User: The target is a HicB family protein from Streptosporangiaceae.

Target sequence: MNKTIKYVVTFENGRWVSRCPTGEVEGVGVAASLSQLERDLAEIHAWAWPESTPGVEFTFDLPEEVAGVVAEYSREKELAETHTKRAAELAVRAAKMLTSHWSEPDTARVMGLSKQRVHQLKVSA

Starting minibinder sequence: SLAKDLKFKNVDPGKVQIYEIGKIIFEVYEDKELKYINVQAENKETKERYIIGFNAEKDKLVLAIAFAGKKSKKIKEEELPKEIKEGIKKILN

Modelled complex:
């Protein structure tokens, strides 16, 4: 069973502070880095629930100024990933279509890719 | 018990406060809403680290964990090194 305990995490005076809103873990965690905070909480989980140790999940409670920028970054990152995936699909289709008309070197020149990459795309499933 | 001897003074709620006593660095944080105090202590020489949690409302030590490298051990109050307990008393009086 995949279970996690959710923590709300803030950054205060040079330290990350975790709070468990559900109260499953009493108190707060404090660490200089998120990696250390996660490790500390994971050890607490291992001692509290040794047979079925839940994972650690962070939700960040950031200042509004920073939260807005992070949200914009995340949205743009997701769009970029979508566009990258679509371009990869189109590259396969274009390589197959263009090499039916032109050589692989000429196709590579047109697509702005290496000949080796055009060959990979042409023979891909 | 250690928690019942403490007055929990000298803590500025909502801010992490750092103290150095001897070779040990203490990081203390009191959560305003939970009445909970997190104390972390690290020996600069051995790198042994401790996380100690107090419920200040109930005067109770609720968590003590010792870390040495990759290993951790949940410990009892009696297992805390003397210098850690004395440092906590000086900080939280």
């Amino acid at each position: 069973m995949n279970k996690t305990i959710k923590y709300v995490v803030t950054f205060e005076n040079g330290r990350w502070v975790s709070r468990c809103p559900t109260g499953e873990v009493e108190g707060v965690g404090v660490a200089a880095s998120l990696s250390q905070l996660e490790r500390d909480l994971a050890e607490i989980h291992a001692w509290a629930w040794p047979e079925s140790t839940p994972g650690v999940e962070f939700t960040f409670d950031l200042p509004e100024e920073v939260a807005g920028v992070v949200a914009e970054y995340s949205r743009e990152k997701e769009l970029a990933e979508t566009h990258t995936k679509r371009a990869a699909e189109l590259a396969v289709r274009a390589a197959k279509m263009l090499t039916s008309h032109w050589s692989e070197p000429d196709t590579a020149r047109v697509m702005g890719l290496s000949k080796q990459r055009v060959h990979q795309l042409k023979v891909s499933a | 018990s250690l928690a019942k001897d403490l007055k929990f003074k000298n803590v500025d709620p909502g801010k992490v406060q750092i103290y150095e006593i001897g070779k040990i660095i203490f990081e203390v944080y009191e959560d305003k809403e939970l009445k909970y105090i997190n104390v972390q202590a690290e020996n600069k020489e051995t790198k042994e680290r401790y996380i100690i949690g107090f419920n200040a409302e109930k005067d109770k030590l609720v968590l003590a964990i010792a870390f040495a490298g990759k290993k951790s051990k949940k410990i009892k109050e009696e297992e805390l090194p003397k210098e850690i307990k004395e440092g906590i008393k000086k900080i939280l009086n």

Model: All structures and binding effects discussed here are computed, not measured.

User: What does Tyr29→Trp, on the binder's second strand, do?

Model: Predicted affinity decreases sharply, and the mutant has no reliable binding pose. Tyr29 hydrogen-bonds to the target's Glu12 and Arg19 while resting against Val17, Val28 and Val30. Tryptophan lacks the hydroxyl and is bulkier, so it probably cannot satisfy both the polar and the nonpolar parts of this site.

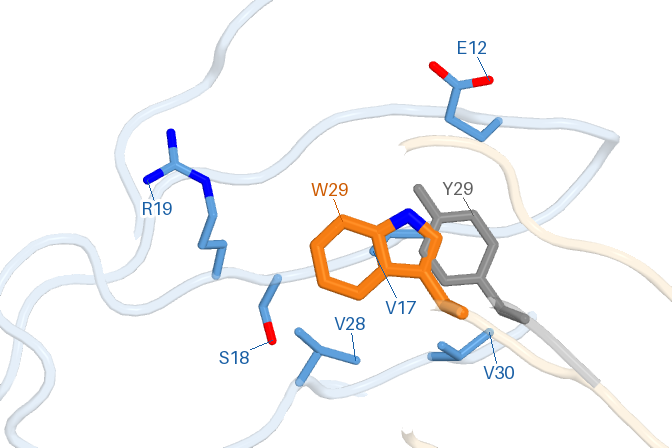
Tyr29→Trp beside target Glu12, Val17, Arg19, Val28 and Val30, with the old side chain gray, the new one orange and target residues blue. Only one of the repeated predictions is pictured each time, with dashes for its possible hydrogen bonds; the text follows the consensus of the predictions, so the two can differ.

User: What about Arg49→Tyr, on the fourth strand?

Model: This swap is predicted to weaken binding greatly. Arg49 forms a salt bridge with Asp40 on a target helix, and with tyrosine the binder finds no convincing placement. A neutral, rigid ring is presumably a poor substitute for a flexible positive side chain facing a carboxylate.

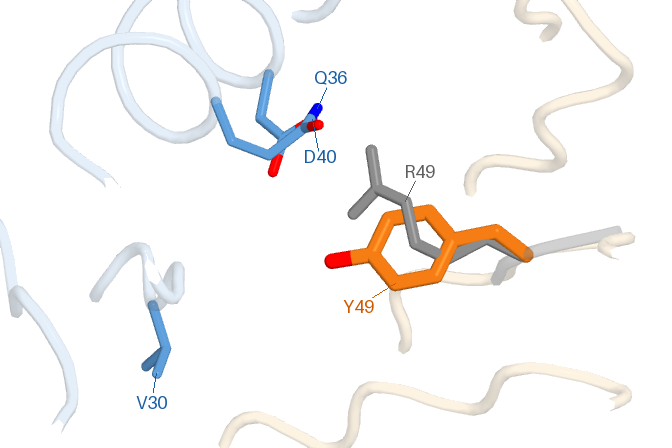
Arg49→Tyr overlaid on the baseline's pose, with target Val30, Gln36 and Asp40.

User: And Ser72→Thr, on the sixth strand?

Model: Predicted affinity decreases. Ser72 hydrogen-bonds to the target's Glu43 and Trp47. Threonine keeps the bond and the packing with Glu43 but loses the bond to Trp47, although binder Leu63 now touches that ring. The added methyl may stop the hydroxyl from lining up with both partners.

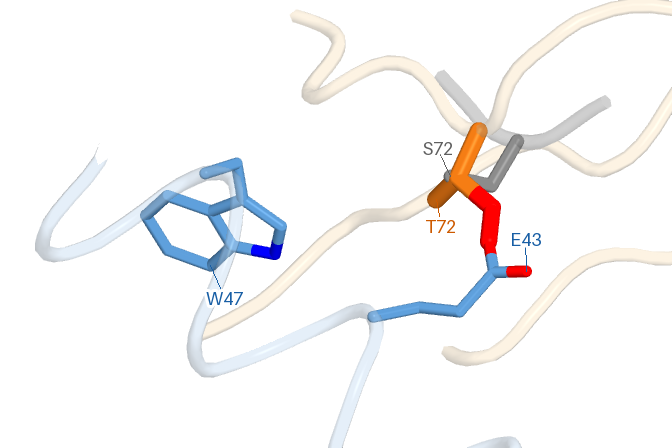
Ser72→Thr with target Glu43 and Trp47.

User: How does Asn38→Thr, on the third strand, fare?

Model: It is predicted to weaken binding. Threonine preserves Asn38's hydrogen bond to the backbone of target Val28, but leans on Val28 instead of Val30. Its neighbors suffer: binder Gln40 loses its bond to the Val30 backbone, Tyr36 leaves Val28, and Leu34 leaves target Gly27. Binder Val16 gains a contact with target Glu12, but the shorter, branched side chain seems to unsettle the fit along this stretch.

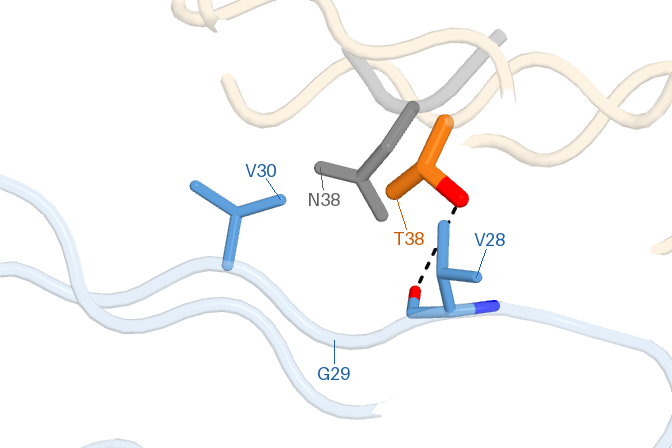
Asn38→Thr alongside target Val28, Gly29 and Val30.

User: What happens with Asn55→Tyr, on the fourth strand?

Model: A large decrease in predicted affinity follows, and the complex has no well-defined arrangement. Asn55 hydrogen-bonds to Glu26 in a target loop. Tyrosine can donate a hydrogen bond too, but its hydroxyl sits much farther out, so the ring may simply be too long for the gap.

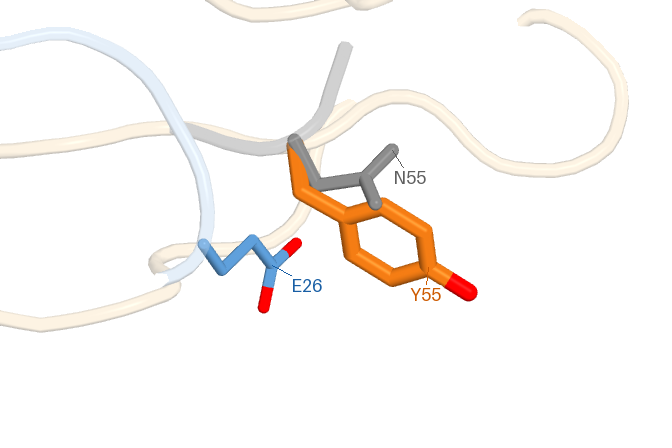
Asn55→Tyr overlaid on the baseline's pose, near target Glu26.

User: What does the loop swap Leu34→Ala do?

Model: Predicted affinity is essentially unchanged, so the baseline keeps leucine. Leu34 lies against target Gly27, whereas alanine has no consistent contact with the target. Binder Leu63 meanwhile picks up target Ile44. Either the Gly27 contact is worth little or the new one offsets its loss.

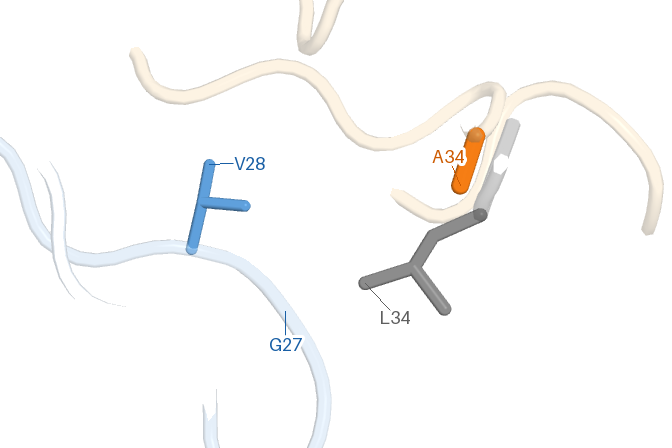
Leu34→Ala near target Gly27 and Val28.

User: How about Phe67→Leu, on the fifth strand?

Model: The mutant's predicted affinity decreases. Phe67 rests on the target's Glu43, while leucine only grazes Asp40. Binder Ser72 also loses its hydrogen bond to target Trp47, though Leu63 gains contact with that residue. The flat phenyl ring probably covers the hydrocarbon part of Glu43 in a way the smaller leucine cannot.

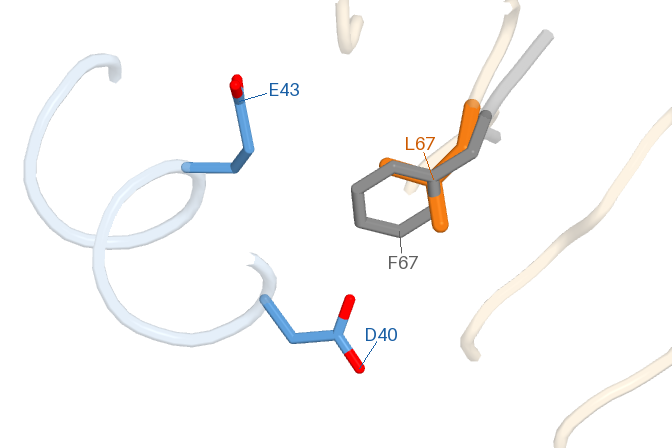
Phe67→Leu with target Asp40 and Glu43.

User: And Phe67→Trp at the same position?

Model: This is also predicted to weaken binding. Tryptophan keeps the contact with target Glu43 and extends to Asp40, so lost contacts do not explain the result. With both a smaller and a larger replacement doing worse, phenylalanine's particular size and shape may be what suits this helix surface.

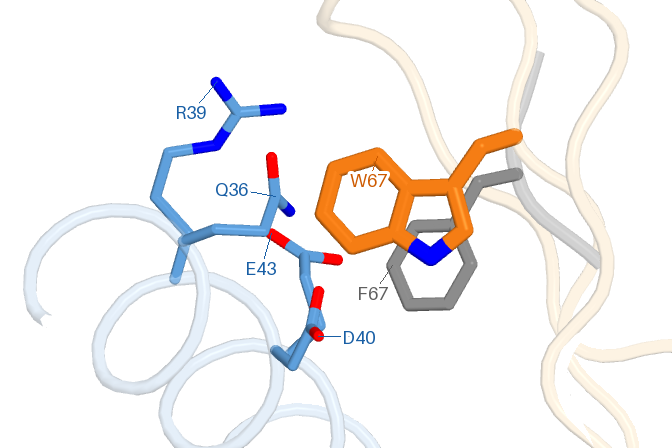
Phe67→Trp beside target Gln36, Arg39, Asp40 and Glu43.

User: What is the effect of Ser72→Ala?

Model: Predicted affinity decreases. Alanine still touches target Glu43, but without a hydroxyl it bonds to neither Glu43 nor Trp47. Taken with the threonine mutant, this suggests that serine's value lies in reaching both partners, and that being small is not enough.

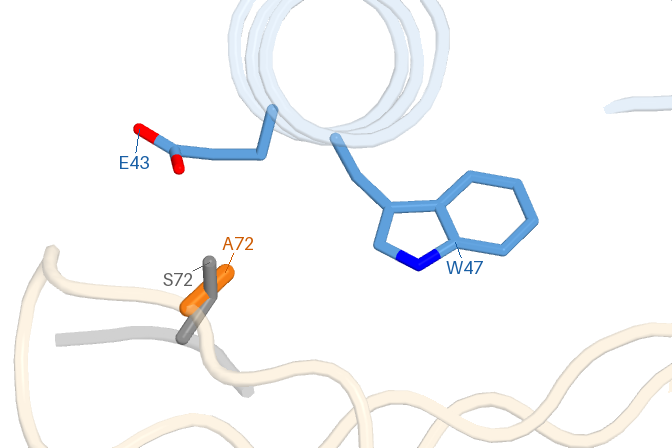
Ser72→Ala next to target Glu43 and Trp47.

User: What about Asn55→Leu?

Model: The swap is predicted to weaken binding. Leucine touches target Glu26 but cannot hydrogen-bond to it, and binder Tyr36 loses its own contact with Glu26. Since leucine is close to asparagine in size and tyrosine also does poorly, the position appears to need a side chain that is both compact and polar.

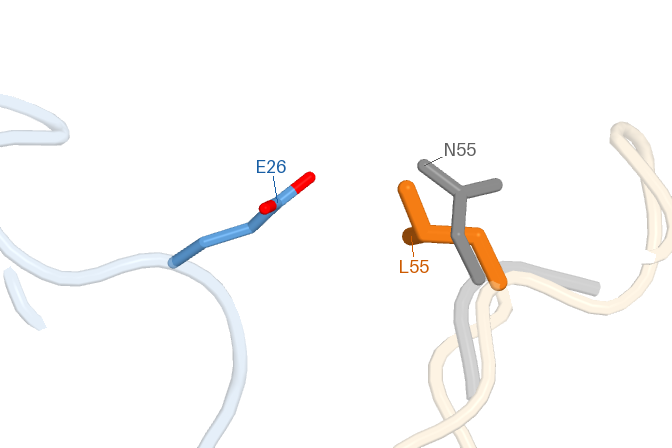
Asn55→Leu with target Glu26.

User: How does Asp31→Ala, on the second strand, turn out?

Model: Predicted affinity increases, and this mutant becomes the baseline. Asp31 forms a salt bridge with target Arg19 and lies against both Arg19 and Val28. Alanine retains only the Val28 contact, but binder Glu33, in the adjoining loop, takes over the salt bridge. A plausible reading is that Arg19 keeps an acidic partner while the nonpolar Val28 gets a methyl group as its neighbor instead of a charge.

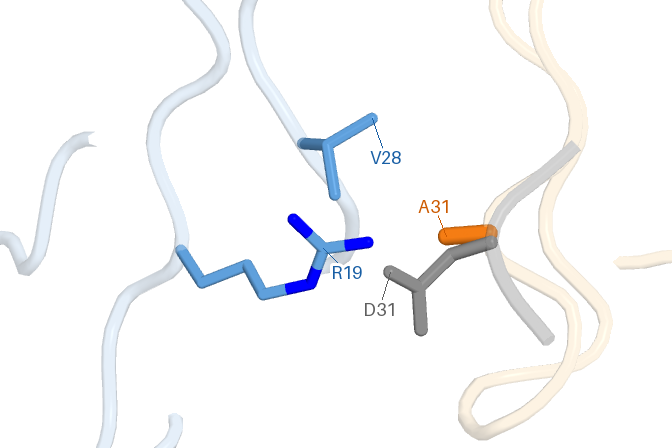
Asp31→Ala with target Arg19 and Val28.

User: With Ala31 in place, what does Val62→Ile on the fifth strand do?

Model: It leaves predicted affinity about level, and valine stays. Both side chains rest against target Glu26, although in the mutant binder Tyr36 no longer does. The site seems to accept the extra carbon without gaining anything from it.

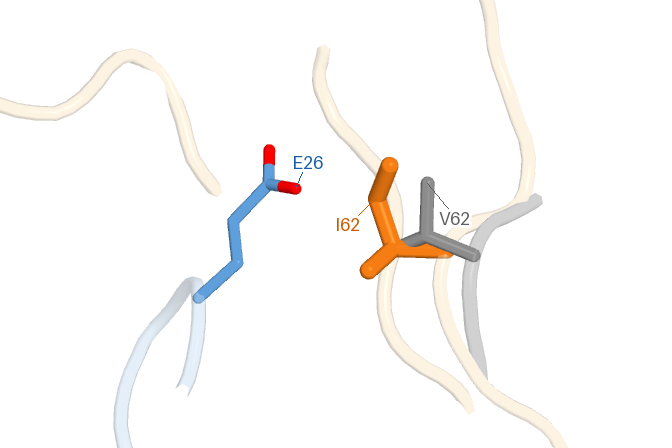
Val62→Ile beside target Glu26.

User: And Ser72→Phe?

Model: Binding is predicted to weaken severely, with no dependable pose for the complex. Phenylalanine cannot make serine's hydrogen bonds to target Glu43 and Trp47. Alanine lacks them too but still docks, so the ring's bulk probably adds crowding against the helix.

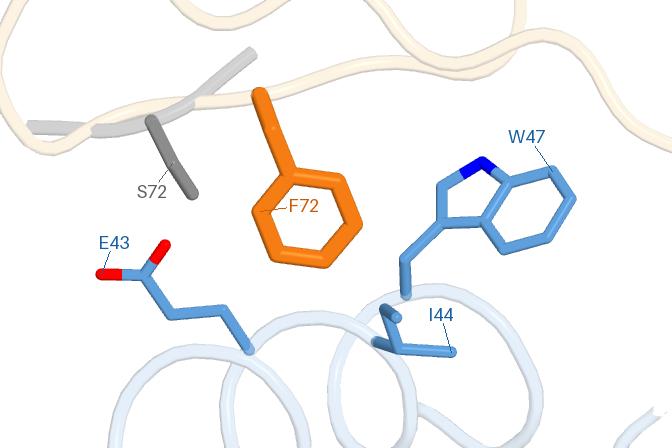
Ser72→Phe with target Glu43, Ile44 and Trp47.

User: What happens with Glu27→Ala, on the binder's second strand?

Model: Predicted affinity decreases steeply, and no credible binding arrangement emerges. Glu27 forms a salt bridge with Arg15 on a target strand. Alanine has neither the charge nor the reach for this, which suggests the pair helps hold the binder in position.

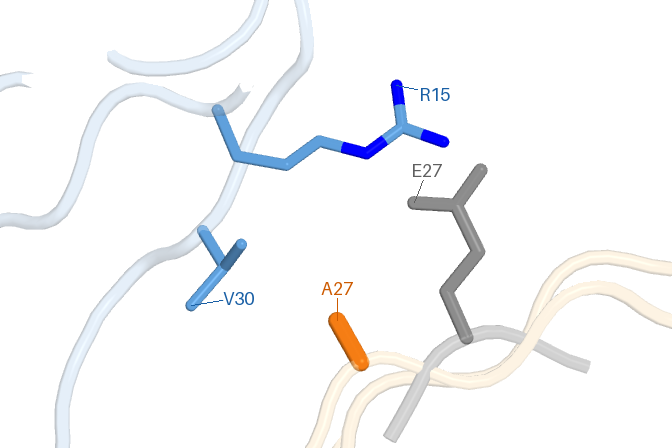
Glu27→Ala near target Arg15 and Val30.

User: What if the swap is Glu27→Asn?

Model: That too is predicted to weaken binding greatly, again leaving the pose uncertain. Asparagine is polar, but it is neutral and shorter than glutamate, so it cannot recreate the salt bridge with target Arg15. Polarity alone appears insufficient, though these mutants do not separate charge from length.

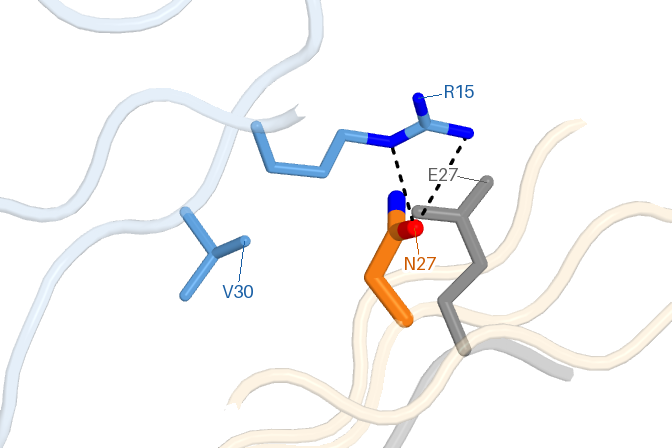
Glu27→Asn near target Arg15 and Val30.

User: How does Gly14→Arg, in a binder loop, fare?

Model: The decrease in predicted affinity is large, and the binder has no trustworthy placement. In the baseline, Gly14 makes a backbone hydrogen bond to target Asn13. Arginine has the same backbone atoms, but glycine can adopt bends that other residues resist. The swap may distort the loop or add bulk where there is no room.

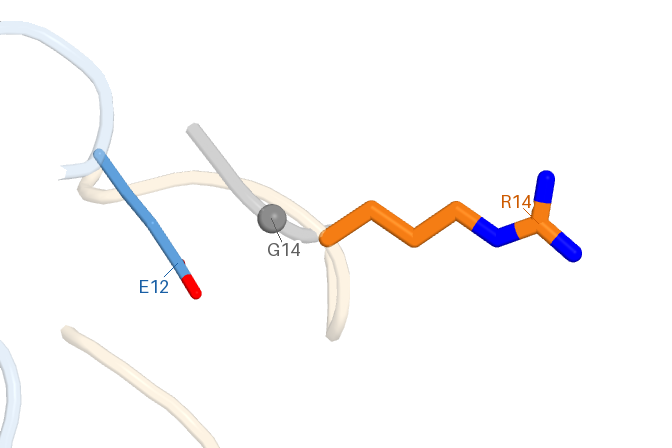
Gly14→Arg with target Glu12.

User: What about Ala56→Leu, in the loop after the binder's fourth strand?

Model: This swap is predicted to strengthen binding, and it joins the baseline. Neither alanine nor leucine touches the target consistently, so the contacts do not account for the gain. Leucine might steady the binder around Asn55, which bonds to target Glu26, but that is conjecture.

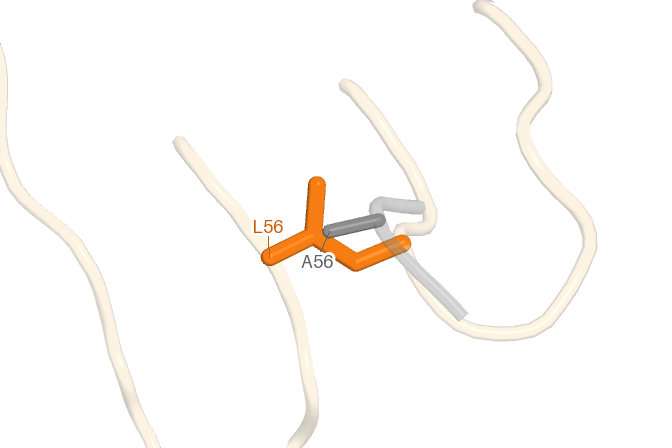
Ala56→Leu, with no target residue close enough to be drawn.

User: Which design is best overall?

Model: It is the one carrying Asp31→Ala and Ala56→Leu. Its predicted affinity is far higher than the starting design's, and its interface is modelled with confidence.

Final sequence: SLAKDLKFKNVDPGKVQIYEIGKIIFEVYEAKELKYINVQAENKETKERYIIGFNLEKDKLVLAIAFAGKKSKKIKEEELPKEIKEGIKKILN

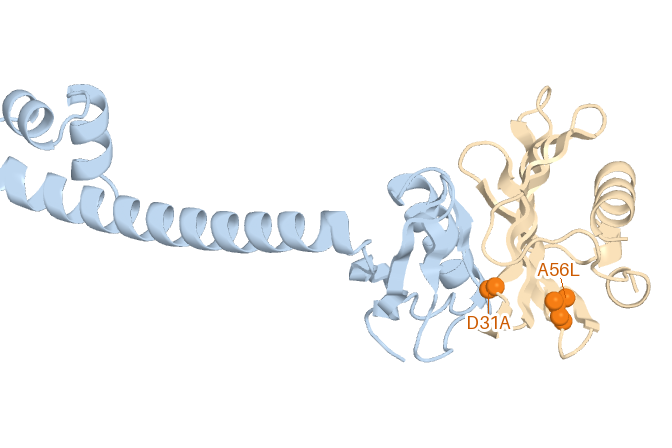
The final complex, with the target pale blue, the binder pale orange and the side chains that differ from the start as orange spheres.

User: What does this target want from a binder?

Model: The predictions favor well-placed charged and polar groups on side chains of closely matched size. Along the target's strands, that means glutamate at binder position 27 for Arg15, and tyrosine at 29 to bond with Glu12 and Arg19 while covering the nearby valines. They also favor alanine at 31 against target Val28, with binder Glu33 pairing with Arg19. Asparagine is preferred at 38 for the Val28 backbone and at 55 for target Glu26, and glycine at 14 beside target Asn13.

On the target's helix, the predictions favor arginine at binder position 49 for Asp40, phenylalanine at 67 over Glu43, and serine at 72 linking Glu43 and Trp47. Away from direct contact, leucine is preferred to alanine at 56, while positions 34 and 62 tolerate the swaps tried.

The main things to avoid are neutral replacements at 27 and 49, larger aromatic side chains at 29, 55, 67 and 72, and arginine at 14. Giving up a salt bridge is favored only at 31, where a neighboring residue supplies a replacement.